A minibinder against the regulatory protein SoxS

The starting design is a 64-residue minibinder that rests its second and third helices against SoxS, a regulatory protein from Alphaproteobacteria.

Target sequence: MMSRFTATLFLLLAFAGSAKAAELIMYEQAGCAWCKRFNAEIAPAWPKTEQGKRAPLRRVDIHEPVPEDLANIAIERFTPTFVLVEEGKEIARLRGYPGDEFFWHLIDDMLAKLDQ

Starting binder: MKYDLEKMSEEELIEAFKEMVKELSEKGAKSMIEMYEYFKKNEPGNFKEDVKVILEMIQQYLNQ

Folding the sequences together gives this model.
Amino acid sequence: MMSRFTATLFLLLAFAGSAKAAELIMYEQAGCAWCKRFNAEIAPAWPKTEQGKRAPLRRVDIHEPVPEDLANIAIERFTPTFVLVEEGKEIARLRGYPGDEFFWHLIDDMLAKLDQ
Amino acid sequence: MKYDLEKMSEEELIEAFKEMVKELSEKGAKSMIEMYEYFKKNEPGNFKEDVKVILEMIQQYLNQ
């Protein structure tokens, strides 16, 4: 009896956490040194964090055709650039990877806008 | 800080960078200086635009 209610509660909490369909779009390209730094310092942990579960990382190569569902997002040629998107709408962006300390601070402020 | 980055010369942007890094923590300043020096060495033909991006990041952080 206890295990059935416990399992149900965990499933409901998991669904509540995914109610907002947001993505963190990373505009990137080959040979981008600060993209490599992000990939080493942040990317391995991102899917394991509350931030990453809330806005899964999606990579877009700036030299490839723009995905149709991102056609309304302003084009960015500077890499890396991070754009928080919810339901096809840009919420905020960060041009550049400023190192891990600044990145976590700035990304938390961007994600807080989803609750507004 | 009220910098209109699009209207500033490269020299003005460099001076703004020197002033704005003083407002950062030791670790934050080190990170921004590392990026500044990297672009200066490796992207000299685009350095003015690179400094604008650096200043945008700093302004975004300080205006939180």
């Amino acid at each position: 009896m206890m295990s059935r209610f416990t399992a149900t509660l965990f499933l409901l909490l998991a669904f509540a956490g995914s109610a907002k369909a947001a993505e963190l779009i990373m505009y990137e390209q080959a040979g981008c040194a600060w993209c490599k730094r992000f990939n080493a310092e942040i990317a391995p942990a991102w899917p394991k964090t509350e931030q990453g579960k809330r806005a899964p990382l999606r990579r877009v190569d700036i030299h490839e055709p723009v995905p149709e569902d991102l056609a309304n997002i302003a084009i960015e040629r500077f890499t890396p650039t991070f754009v928080l998107v919810e339901e096809g709408k840009e919420i905020a962006r960060l041009r550049g990877y400023p190192g891990d300390e600044f990145f976590w601070h700035l990304i938390d402020d961007m994600l807080a806008k989803l609750d507004q | 800080m009220k910098y209109d980055l699009e209207k500033m010369s490269e020299e003005e942007l460099i001076e703004a960078f020197k002033e704005m890094v003083k407002e950062l923590s030791e670790k934050g300043a080190k990170s921004m200086i590392e990026m500044y020096e990297y672009f200066k060495k490796n992207e000299p033909g685009n350095f003015k635009e690179d400094v604008k991006v650096i200043l945008e990041m700093i302004q975004q952080y300080l205006n939180q």

On binder helix 2, E34, M35, Y38 and F39 gather around target W34, while S31 and M32 meet the target loop at P98. Binder helix 3 runs from target F78 and R95 toward the target helix bearing F102, H105 and L106.

All structures and binding changes here are computed predictions, unconfirmed by measurement. Each mutant is made from, and compared with, the best design so far, called the parent. Mutations are always in the binder.

1. Q: Briefly, what does Y38H do to predicted binding? A: It impairs it. Binder Y38, on helix 2, lies against target A33 and W34, whereas histidine only grazes them. The smaller, more polar ring probably covers this nonpolar patch less well. Binder K27 and Y61 also lose packing against target E101 and L106, respectively. The parent stays.

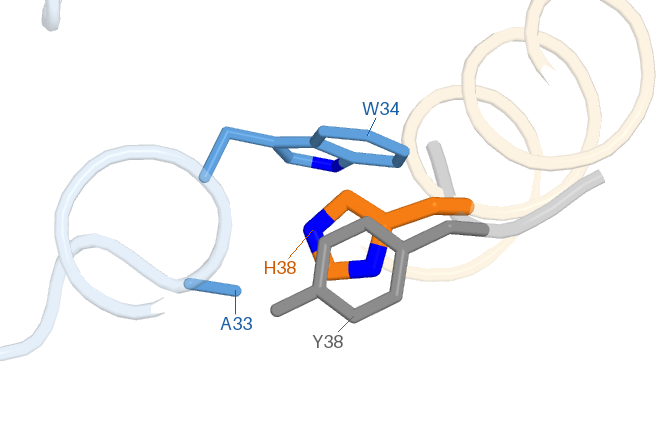
Y38H beside target A33 and W34, with the old side chain gray, the new one orange and target residues blue. Only one of the repeated predictions is pictured each time, with dashes for its possible hydrogen bonds; some don't hold up in repeat predictions, and the text doesn't count them.

2. Q: Would the G28F mutant hurt the binder's grip on the target? A: No, it is predicted to improve it greatly. Binder G28, on helix 2, has no side chain and scarcely reaches target E101 and F102. Phenylalanine settles against F102, plausibly filling a gap with an aromatic contact. That appears to outweigh the packing lost by binder L24, K27 and M57 against target F102, E101 and R95, respectively. This mutant becomes the parent.

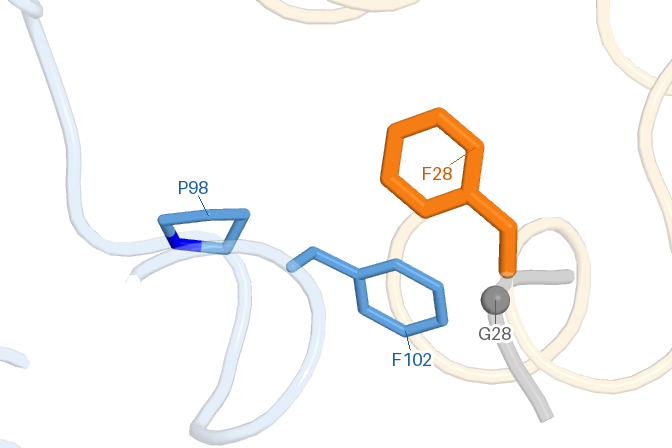
G28F with target P98 and F102.

3. Q: With binder F28 in place, does Y38H weaken the interaction with the target? A: Yes, it weakens the modelled interaction. Tyrosine's contact with target A33 and W34 again dwindles to a light touch, so the new phenylalanine does not seem to make it dispensable. The parent keeps Y38.

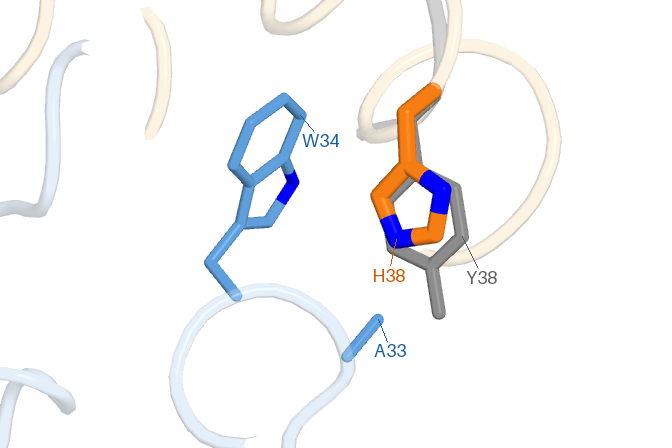
Y38H with target A33 and W34.

4. Q: Any binding penalty from Q60R? A: Yes, a large predicted penalty. Binder Q60, on helix 3, hydrogen-bonds to the backbone of target R93 and leans on target L106. The mutant cannot be placed reliably, so its contacts are unknown. A longer, charged side chain may be a poor match for a site that accommodates a neutral amide. The parent is unchanged.

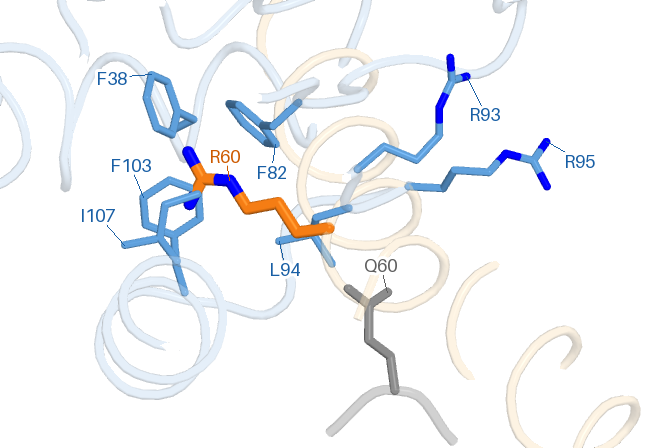
Q60R laid onto the parent's pose, with target residues including R93, L94 and R95.

5. Q: In brief, how does M57W affect predicted binding? A: It impairs it severely. Binder M57, on helix 3, sits against target loop residues G96 and P98. Tryptophan keeps these, reaches target Y97, F102 and L106, and hydrogen-bonds to the backbone of target R95. Other contacts appear too, but binder S31 and M32 lose their hold on target P98, and binder E34 loses its salt bridge to target R37. The bulky ring may gain its contacts by unsettling helix 2. The mutation is dropped.

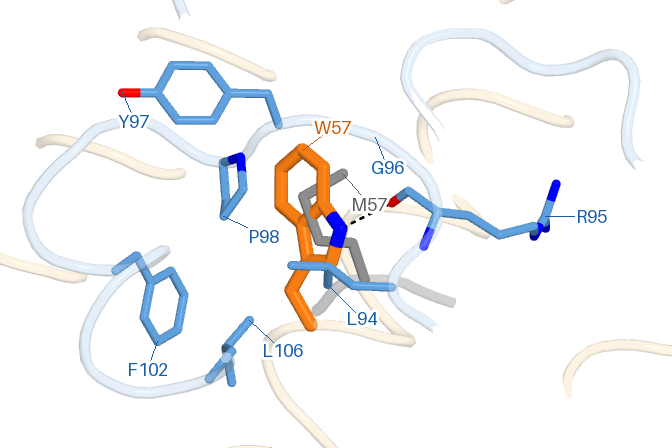
M57W with target L94 through P98, F102 and L106.

6. Q: Would M57T loosen the binder's grip? A: Yes, binding is expected to be much weaker. No dependable bound arrangement emerges for this mutant. Threonine is short, polar and less suited to a helix, so it may fail to replace methionine against target G96 and P98. The parent stands.

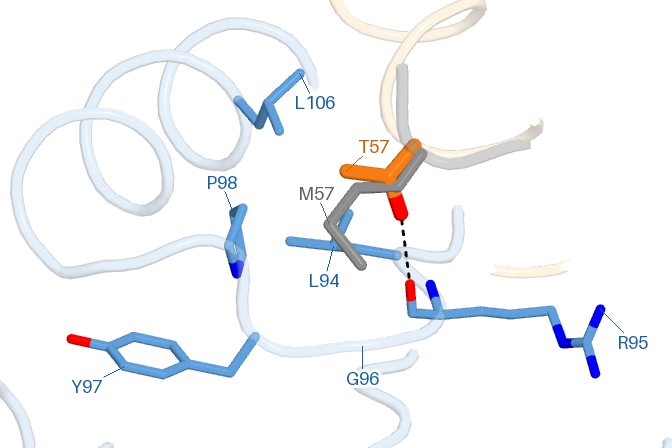
M57T with target L94 through P98 and L106.

7. Q: Does E56R weaken the interaction? A: Yes, the computed interaction is far weaker. Binder E56, on helix 3, forms a salt bridge with R95 on a target strand. The mutant's position is uncertain, but reversing the charge would presumably turn that attraction into repulsion. The parent keeps E56.

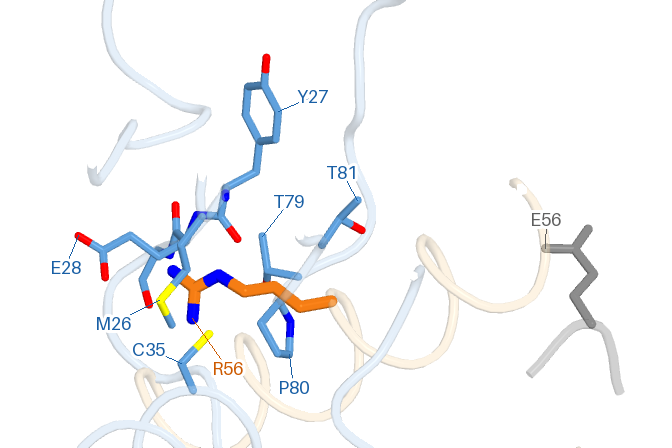
E56R laid onto the parent's pose, with target residues including E28, Q29, T79 and P80.

8. Q: Any binding penalty from M57L? A: None; it is a predicted bonus. Leucine touches target G96 and P98 just as methionine does, so the contacts alone do not explain the gain. Taken with tryptophan and threonine, the result suggests a preference for a medium-sized hydrophobic side chain, with leucine perhaps helped by being less flexible. The new parent carries G28F and M57L.

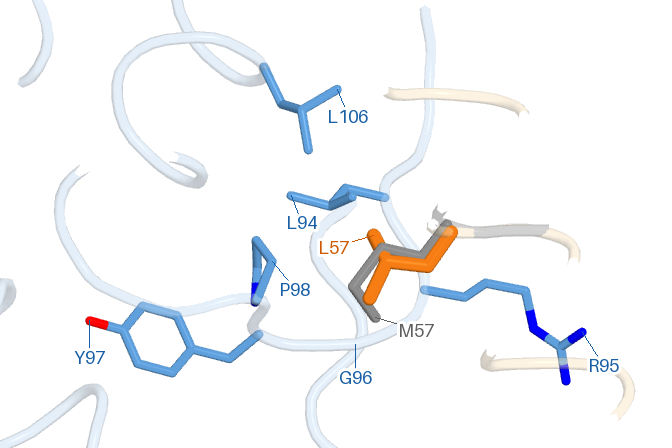
M57L with target L94 through P98 and L106.

9. Q: Briefly, what does S31D do to modelled binding? A: It impairs it greatly. Binder S31, on helix 2, hydrogen-bonds to the backbone of target P98. Aspartate trades that bond for a salt bridge to target R37 and lies near the like charge of target D100. Binder K27 also shifts from target E101 and F102 to D100, coming close to the positive R37. The new salt bridges apparently cannot repay these costs. The parent keeps S31.

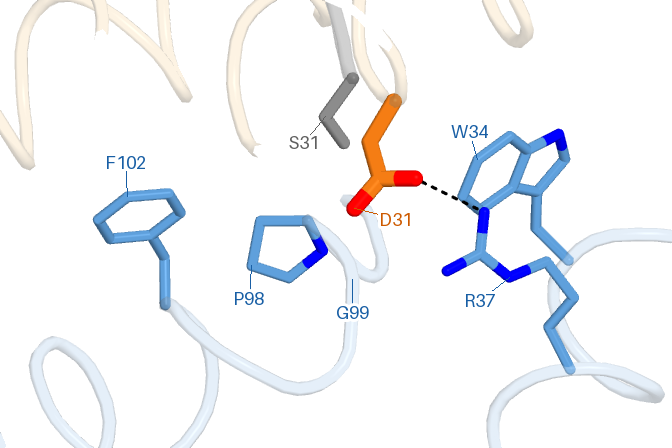
S31D with target W34, R37, P98, G99 and F102.

10. Q: Would Y38H hurt the grip of the parent carrying F28 and L57? A: Yes, it would weaken predicted binding. Histidine here holds on to target W34 but lacks tyrosine's contact with target A33. Reaching W34 alone seems insufficient, and the tyrosine is retained.

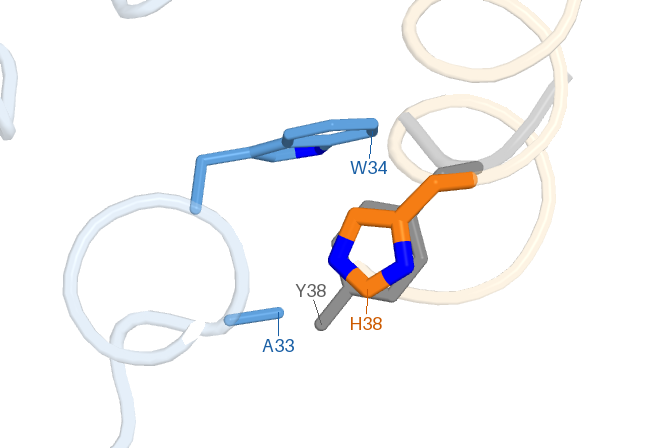
Y38H next to target A33 and W34.

11. Q: Does K27F weaken the interaction? A: Yes, the prediction is a sharp weakening. In this parent, K27 on helix 2 forms a salt bridge with target E101 and lies along target F102. The mutant has no trustworthy placement. Lysine offers both a hydrocarbon stem and a charged tip, and phenylalanine can probably stand in for only the stem. The parent keeps K27.

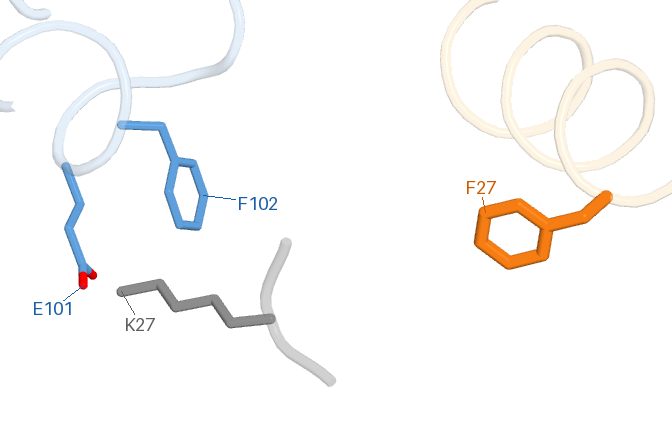
K27F laid onto the parent's pose, with target E101 and F102.

12. Q: Any binding cost to Q64T? A: None; the modelled binding improves. Binder Q64, the last residue of the chain, only brushes target H105 and D109 in this parent. Threonine rests against both and hydrogen-bonds to H105. Its compact, hydroxyl-bearing side chain may secure the binder's end to the target helix. Q64T joins G28F and M57L in the parent.

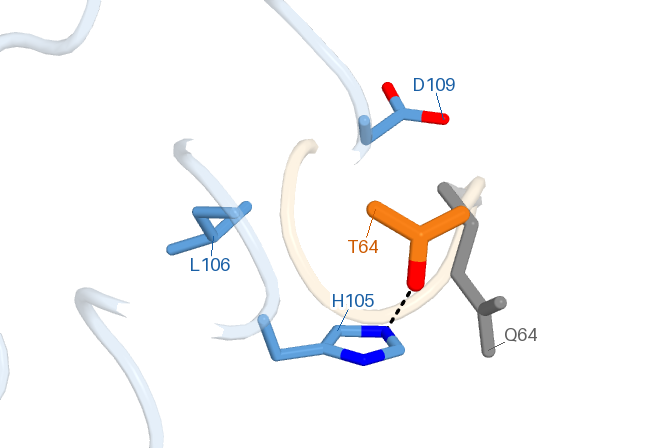
Q64T with target H105, L106 and D109.

13. Q: In short, what does E34D do to predicted binding? A: It impairs it. Binder E34, on helix 2, lies across target W34 and forms a salt bridge with target R37. Aspartate has the same charge but is one carbon shorter; it loses the bridge and hardly meets W34. Reach therefore seems to matter here. The parent keeps E34.

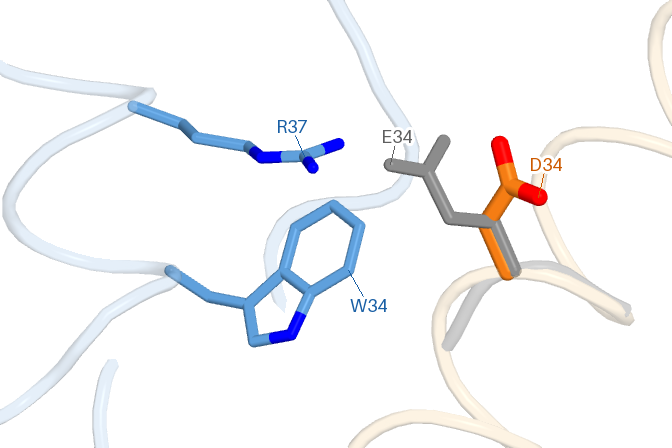
E34D with target W34 and R37.

14. Q: Would the Q60D mutant hurt the binder's grip? A: Yes, it is expected to weaken binding greatly. How the mutant sits is unresolved. Aspartate lacks glutamine's hydrogen-bond donor and some of its length, which could cost the contacts with target R93 and L106. Since arginine also fares poorly, both size and neutrality may count. The parent keeps Q60.

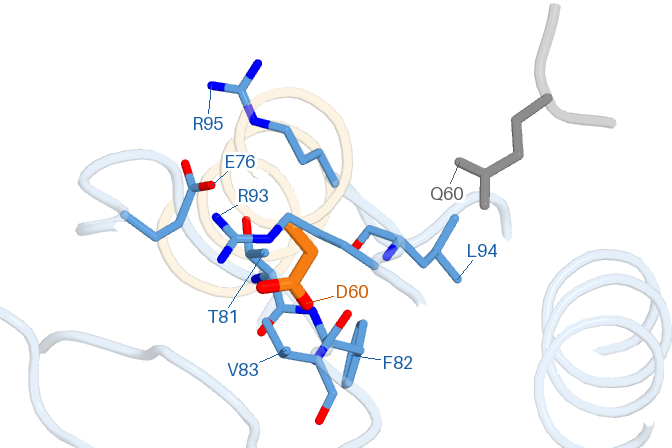
Q60D laid onto the parent's pose, with target residues including R93, L94 and R95.

15. Q: Does F28D weaken the interaction? A: Yes, the computed interaction is much weaker. Aspartate still touches target F102, but it replaces an aromatic ring with a negative charge close to target E101. Binder K27 and S31 also lose contact with F102. Repulsion and poorer nonpolar cover likely outweigh the contacts gained elsewhere. The parent keeps F28.

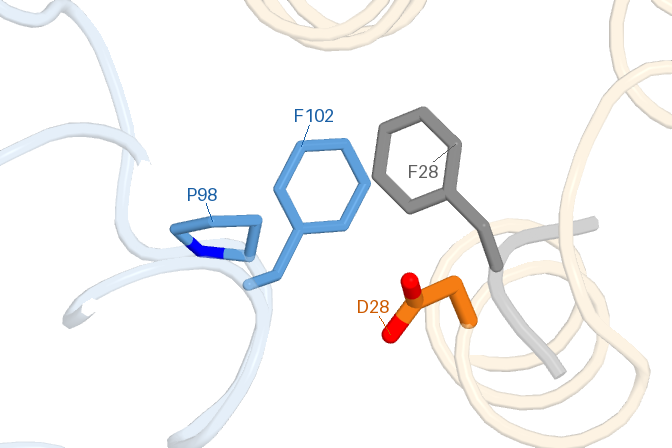
F28D with target P98 and F102.

16. Q: With binder T64 present, any binding penalty from S31D? A: Yes, a heavy predicted penalty. Serine's hydrogen bond to the target P98 backbone and its contact with target F102 give way to a salt bridge with target R37. Binder K27 again swaps target E101 and F102 for D100, and binder T64 loses packing against target H105. The site seems to prefer a small hydrogen-bond donor to a carboxylate. The parent is unchanged.

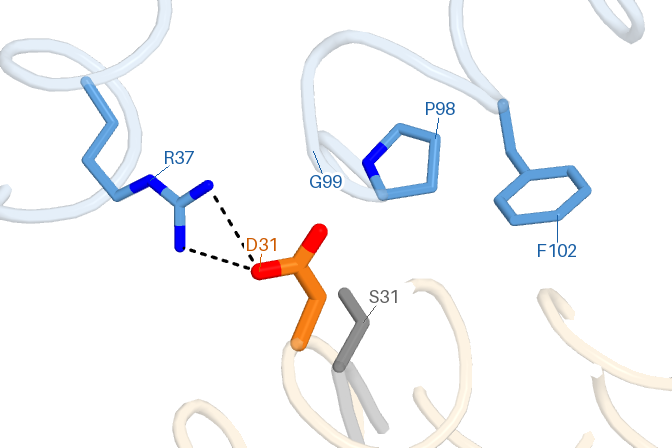
S31D with target R37, P98, G99 and F102.

17. Q: Briefly, how does E34M affect predicted binding? A: It impairs it severely. The modelled complex is too uncertain to show new contacts. Methionine has the length to reach target W34 but cannot form glutamate's salt bridge with target R37. Together with E34D, this suggests that the position needs both reach and negative charge. The parent stays.

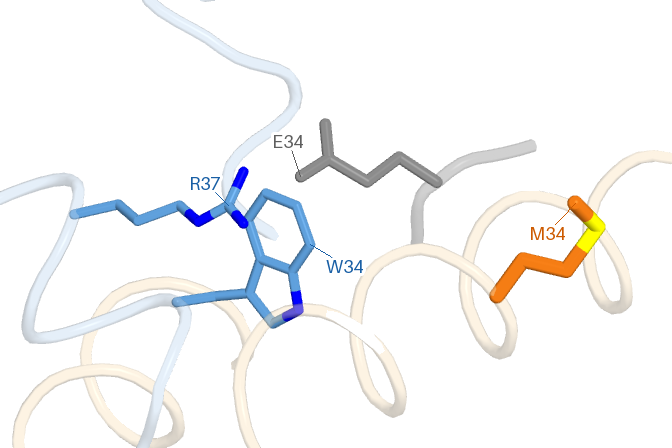
E34M laid onto the parent's pose, with target W34 and R37.

The best design overall carries G28F, M57L and Q64T. It is predicted to bind far better than the start, and its interface is modelled with confidence.

Final binder: MKYDLEKMSEEELIEAFKEMVKELSEKFAKSMIEMYEYFKKNEPGNFKEDVKVILELIQQYLNT

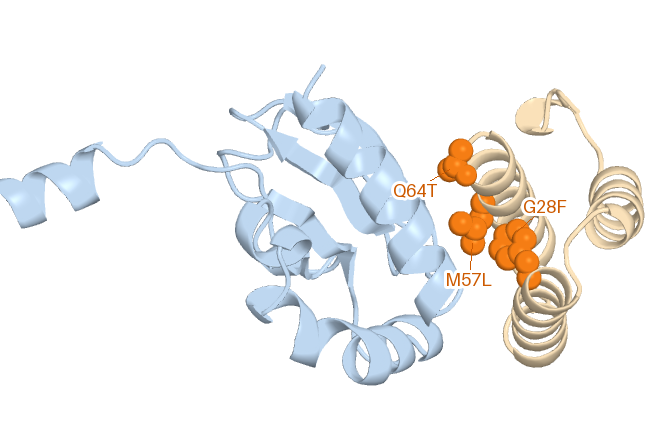
The final complex, with the target pale blue, the binder pale orange and the side chains introduced by G28F, M57L and Q64T as orange spheres.

The predictions favor a binder with well-sized nonpolar side chains at the center of the site: an aromatic ring at binder position 28 against target F102, and leucine at binder position 57 against target G96 and P98. They also favor tyrosine over histidine at binder position 38, beside target A33. Binder M32, M35, F39, V53 and Y61 supply further packing, though no mutant tests them.

Around that core, the favored polar residues each have a particular partner. Binder K27, E34 and E56 pair with target E101, R37 and R95, respectively. Neutral binder S31 and Q60 hydrogen-bond to the target backbone at P98 and R93, and binder T64 bonds to target H105. The predictions argue against removing, reversing or shortening the charged side chain in a salt bridge, against aspartate at binder positions 28 and 31 near the target's acidic D100 and E101, against a charge at binder position 60, and against either a bulky ring or a small polar side chain at binder position 57.